# Changing a nanobody against molybdopterin converting factor subunit 1

The target is archaeal molybdopterin converting factor subunit 1: MVTVKFFASFREKIGKSEIKLSTGGETTVENVIEALEKKIPGLKKLIAEGNAVVALNEEVAAEDAVVKEGDEIAIFPPVSGGCRHD

The starting nanobody, numbered sequentially rather than by an antibody scheme: QVQLQESGGGLVQAGGSLRLSCAASGSISGAKSLTWYRQAPGKQREWVATMFRGGILDYASSVEGRFTLSRDNAKNTVYLQMNSLKPEDTAVYYCNLEKNGRDYWGQGTQVTVSS

Every structure and every effect on binding described here was predicted by a model, not measured.

1. G54Y, in the binder's CDR2, produced weaker predicted binding than the starting design, which was the first parent. The change put a large aromatic ring where there had been no side chain. Neither version settled into a reliable position on the target, so contacts could not explain the loss.

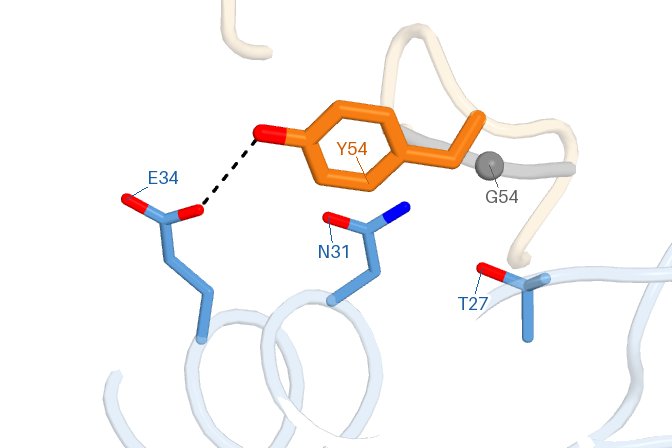
G54Y near target T27, N31 and E34, with the old side chain in gray, the new one in orange and target residues in blue. Dashes in these pictures mark polar contacts in a single prediction; only those that persist from model to model count as bonds in the text.

2. From what the model said, F52L and I56Q in CDR2, together with E98Y in CDR3, likely diminished binding. They removed a ring, made a hydrophobic position polar and traded an acid for an aromatic. The binding mode remained uncertain, no single change could be blamed, and the parent stayed.

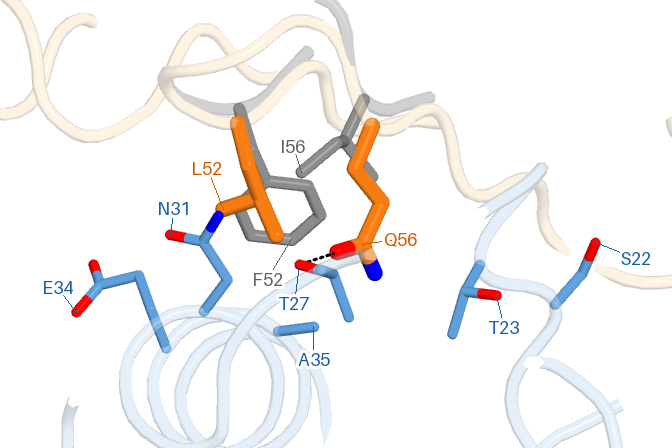
I56Q and F52L near target T23, T27, N31 and A35, with the old binder laid onto the new pose.

3. The I56H variant was likely to bind the target less avidly than the parent. Histidine replaced a branched hydrocarbon with a flat, polar ring. Again there were no dependable contacts to interpret, and the change was dropped.

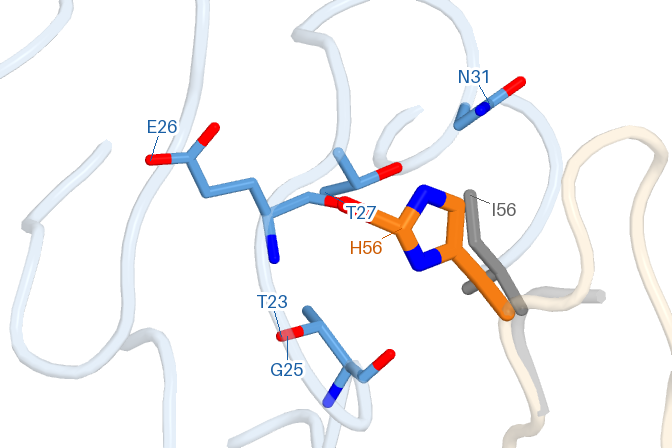
I56H near target T23, E26, T27 and N31, with the old binder laid onto the new pose.

4. According to the structural model, I56V increased binding, and it became the new parent. A well-defined complex appeared, with binder V56 nestled against the target's strand residue L21, loop residue T27 and helix residues N31, V32 and A35. Valine is just one carbon smaller than isoleucine. That suggests a snug, largely hydrophobic site, which would also account for the poor showing of histidine.

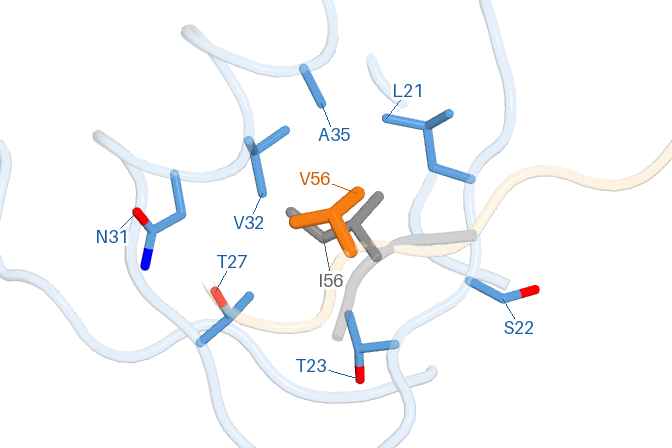
I56V among target L21, T27, N31, V32 and A35.

5. With G54Y, now tried alongside V56, the complex was predicted to bind far less tightly than the parent. The backbone of binder G54 had hydrogen-bonded to target T27, but with tyrosine the model could no longer place the nanobody reliably. Glycine may allow a close approach or a backbone bend that tyrosine cannot, and it was retained.

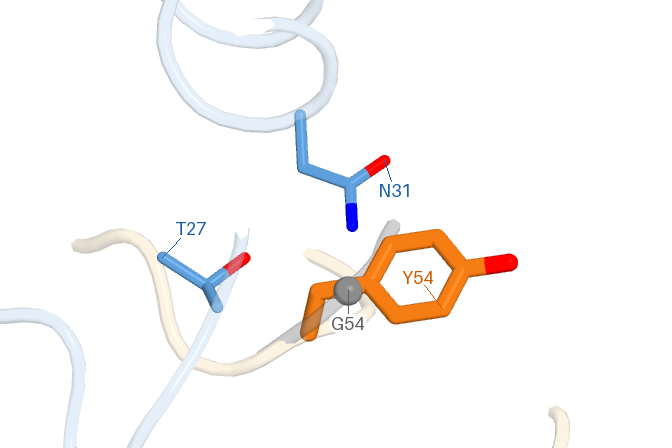
G54Y beside target T27 and N31.

6. The computed effect of F52Y, G55D and D58E, all in CDR2, was a large reduction in binding. In the parent, F52 lay against target A35 and K38, and G55 made a backbone-to-backbone hydrogen bond with target G24. Binder D58 rested on target L21 and K39 and formed a salt bridge with that lysine. With all three altered, the defined binding mode vanished. Their shares of the damage could not be separated, and none was kept.

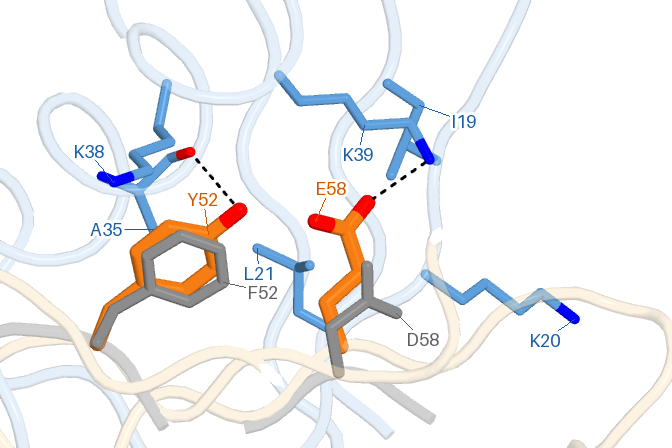
D58E and F52Y near target L21, A35, K38 and K39.

7. Together, L57R, D58N and Y59W produced much weaker predicted binding and were discarded. Binder L57 had packed against target S22 and paired with its backbone, while Y59 only grazed the same serine. The variant had no dependable placement. Asparagine cannot supply D58's charge to target K39, which is one plausible cause, but the new arginine or tryptophan could also have interfered.

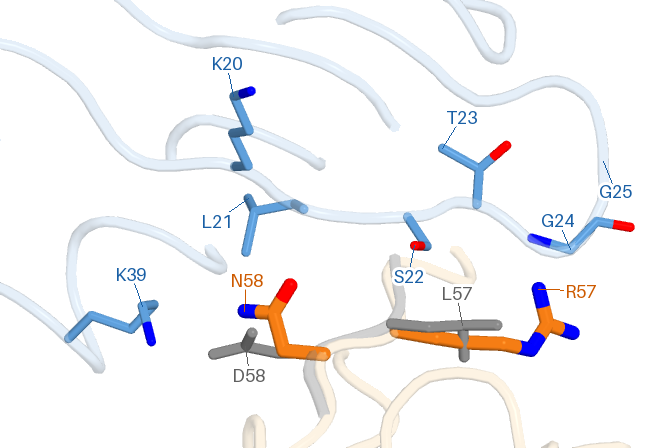
L57R and D58N near target L21, S22, T23 and K39, with the variant laid onto the earlier design's pose.

8. From what the model said, G55N likely enhanced binding, and it was carried forward. Asparagine preserved the backbone hydrogen bond to target G24 and added some packing against that residue. It also tolerates many of the backbone shapes that glycine favors, so it may have offered extra surface without disturbing the CDR2 turn.

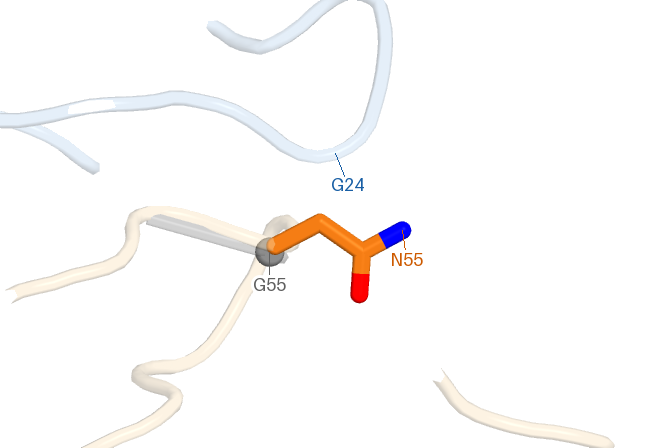
G55N beside target G24.

9. The D58T variant was likely to bind far less avidly than the parent. Aspartate's packing on target L21 and K39 and its salt bridge to K39 gave way to an uncertain binding mode. Threonine is similar in size but branched and uncharged, so this lone change pointed to the carboxylate as an important anchor. D58 stayed.

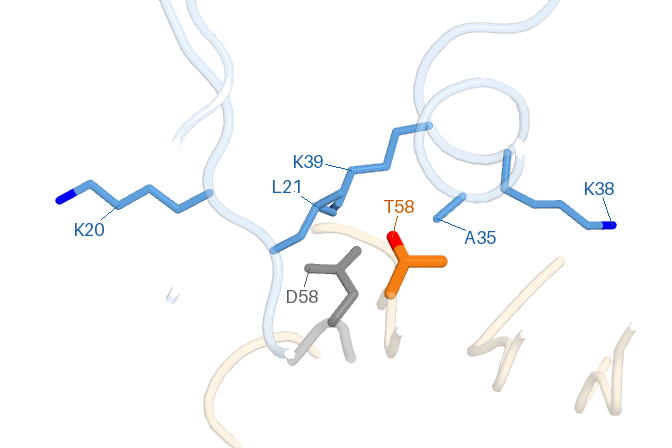
D58T near target K20, L21 and K39.

10. According to the structural model, R53T, N55Y and V56F sharply decreased binding. Binder R53 had only brushed target N31, but N55 had held target G24, and V56 had filled the site between the target's strand and helix. No reliable complex survived, and the parent was kept. Phenylalanine seems a poor match for a site where even isoleucine fared worse than valine, though this trial did not isolate it.

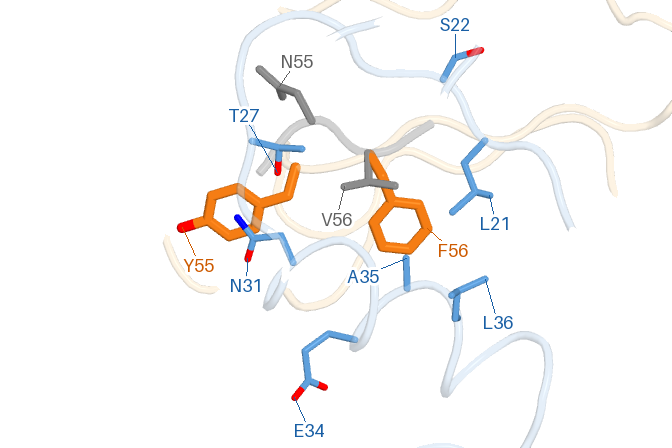
V56F and N55Y near target L21, T27, N31 and A35, with the variant laid onto the earlier design's pose.

11. With E98D in CDR3, the complex was predicted to bind about as tightly as the parent. Both acids formed a salt bridge with target K38, whose long, flexible side chain could presumably reach either one. With nothing gained, E98 was retained.

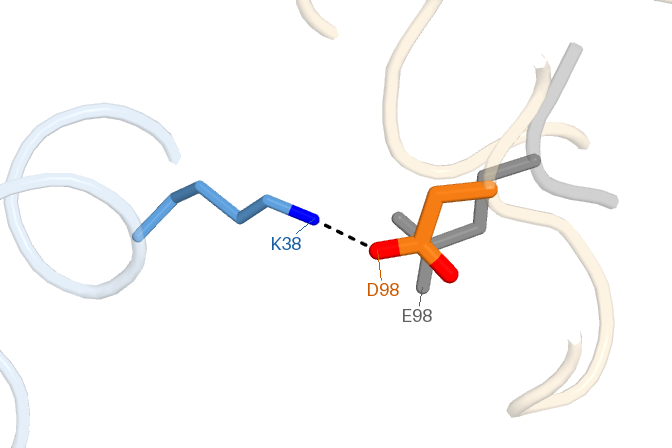
E98D beside target K38.

12. The computed effect of G30N and K32A in CDR1, with K99L in CDR3, was an improvement, and all three entered the parent. Binder positions 30 and 99 made no consistent target contact before or after, and the new A32 only just reached target K38, so contacts explained little. Removing two lysines may have eased repulsion from the target's K38 and K39, but no change could be credited individually.

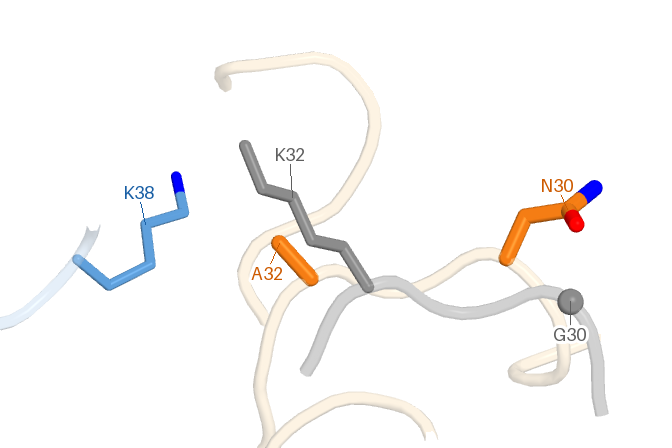
K32A and G30N, with target K38.

13. The combination of A32Q, F52I and G54I produced much weaker predicted binding and was rejected. Binder A32's light touch on target K38, F52's packing on A35 and K38, and G54's hydrogen bond to T27 were all lost in an ill-defined complex. Crowding at position 54 would fit the earlier tyrosine results, although losing the ring at 52 might have mattered too.

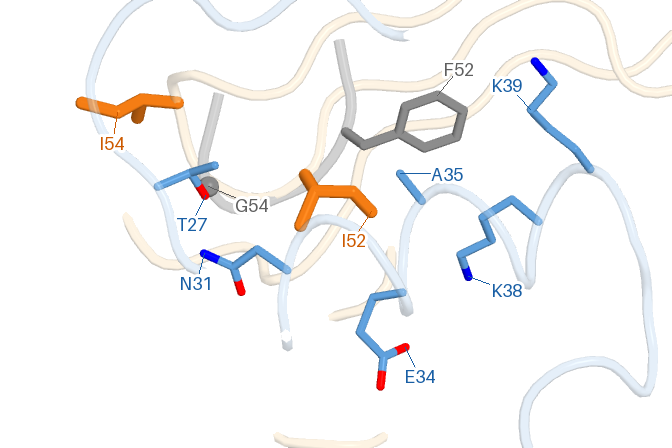
F52I and G54I near target T27, N31, A35 and K38.

14. From what the model said, A32P, F52W and G54D likely diminished binding greatly. The same three contacts disappeared as the nanobody lost its defined position, and the parent stood. Proline constrains the backbone, tryptophan needs more room than phenylalanine, and aspartate brought a charge near the target's acidic E26 and E34. Any of these could have contributed.

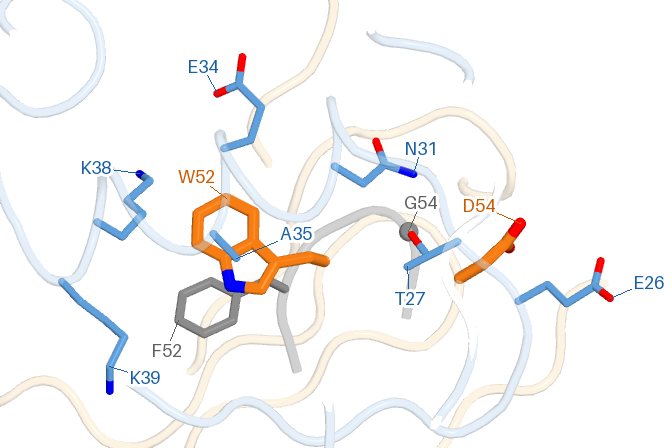
F52W and G54D near target E26, T27, E34, A35 and K38.

15. The A32V variant was likely to bind about as well as the parent. Valine packed against target K38, which alanine had merely skimmed, yet the added contact brought no clear benefit. This suggested that binder position 32 was peripheral, and alanine remained.

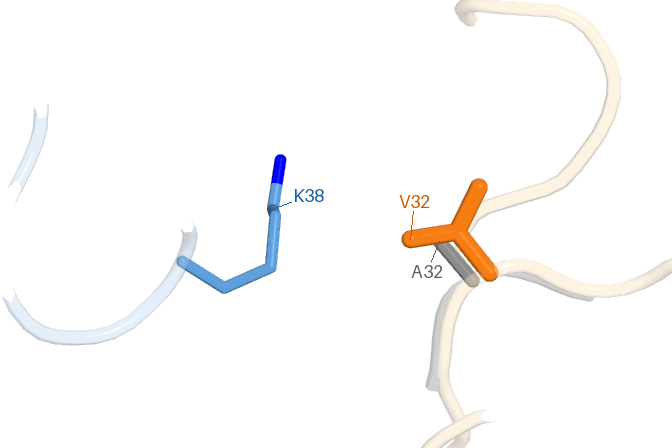
A32V beside target K38.

16. According to the structural model, D58E on its own decreased binding and was not adopted. Glutamate kept the packing on target L21 and K39 and the salt bridge to K39, and binder F52 even gained contact with K39. The contacts therefore did not account for the loss. Keeping the charge may be why the complex held together here but not with threonine, while the extra carbon perhaps made for a poorer fit.

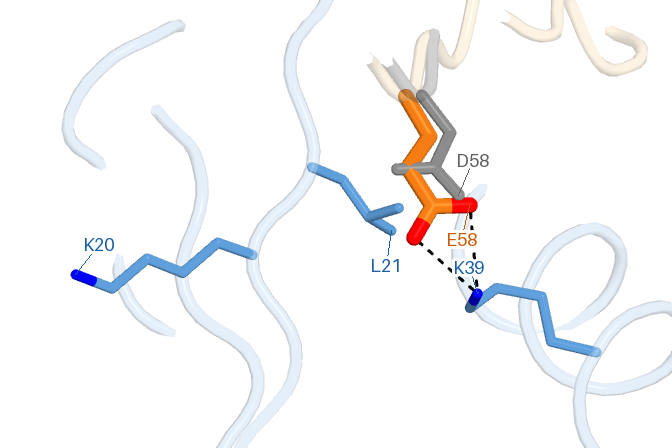
D58E near target K20, L21 and K39.

17. With L57Y, the complex was predicted to bind less tightly than the parent, so leucine stayed. Tyrosine maintained the backbone hydrogen bond with target S22 and the packing on S22 and T23, and it also reached G24. Touching more of the target did not help, and the contacts gave no clear reason why.

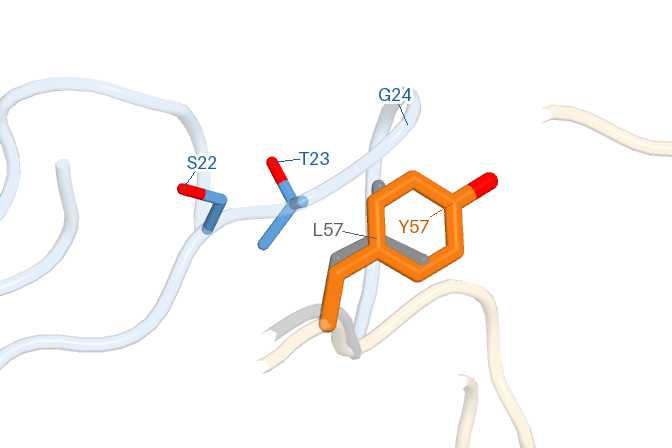
L57Y along target S22, T23 and G24.

The best design overall came from trial 12. It carried G30N, K32A, G55N, I56V and K99L, and was predicted to bind far better than the start, with a confidently modelled interface.

Its sequence: QVQLQESGGGLVQAGGSLRLSCAASGSISNAASLTWYRQAPGKQREWVATMFRGNVLDYASSVEGRFTLSRDNAKNTVYLQMNSLKPEDTAVYYCNLELNGRDYWGQGTQVTVSS

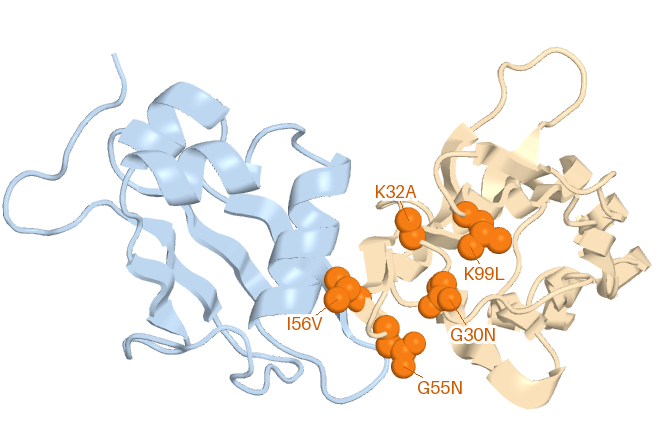
The whole final complex, with the target in pale blue, the binder in pale orange and side chains that differ from the start as orange spheres.

For this target, the predictions favor a binder whose CDR2 lies along the strand and loop at S22 to G24 and leans on the neighboring helix. At the center, binder position 56 needs a small hydrophobic side chain, with valine the best tried, to fit against target L21, T27, N31, V32 and A35. Around it, binder G54, N55 and L57 make backbone hydrogen bonds to target T27, G24 and S22, respectively. The model preferred glycine at 54, asparagine over glycine at 55, and leucine over tyrosine at 57. Binder F52 covers target A35 and K38. Every variant replacing it fared worse, though always with other changes present.

The predictions also favor acids opposite the target's helix lysines: aspartate at binder position 58 for K39, and either glutamate or aspartate at 98 for K38. At the margins, framework E64 touches target M1, and binder position 32 accepts alanine or valine. Shedding nearby lysines may help, although that was only tested within a group of changes. The predictions argue against bulk at 54 or 56, against removing or lengthening the acid at 58, and against assuming that an extra contact means tighter binding.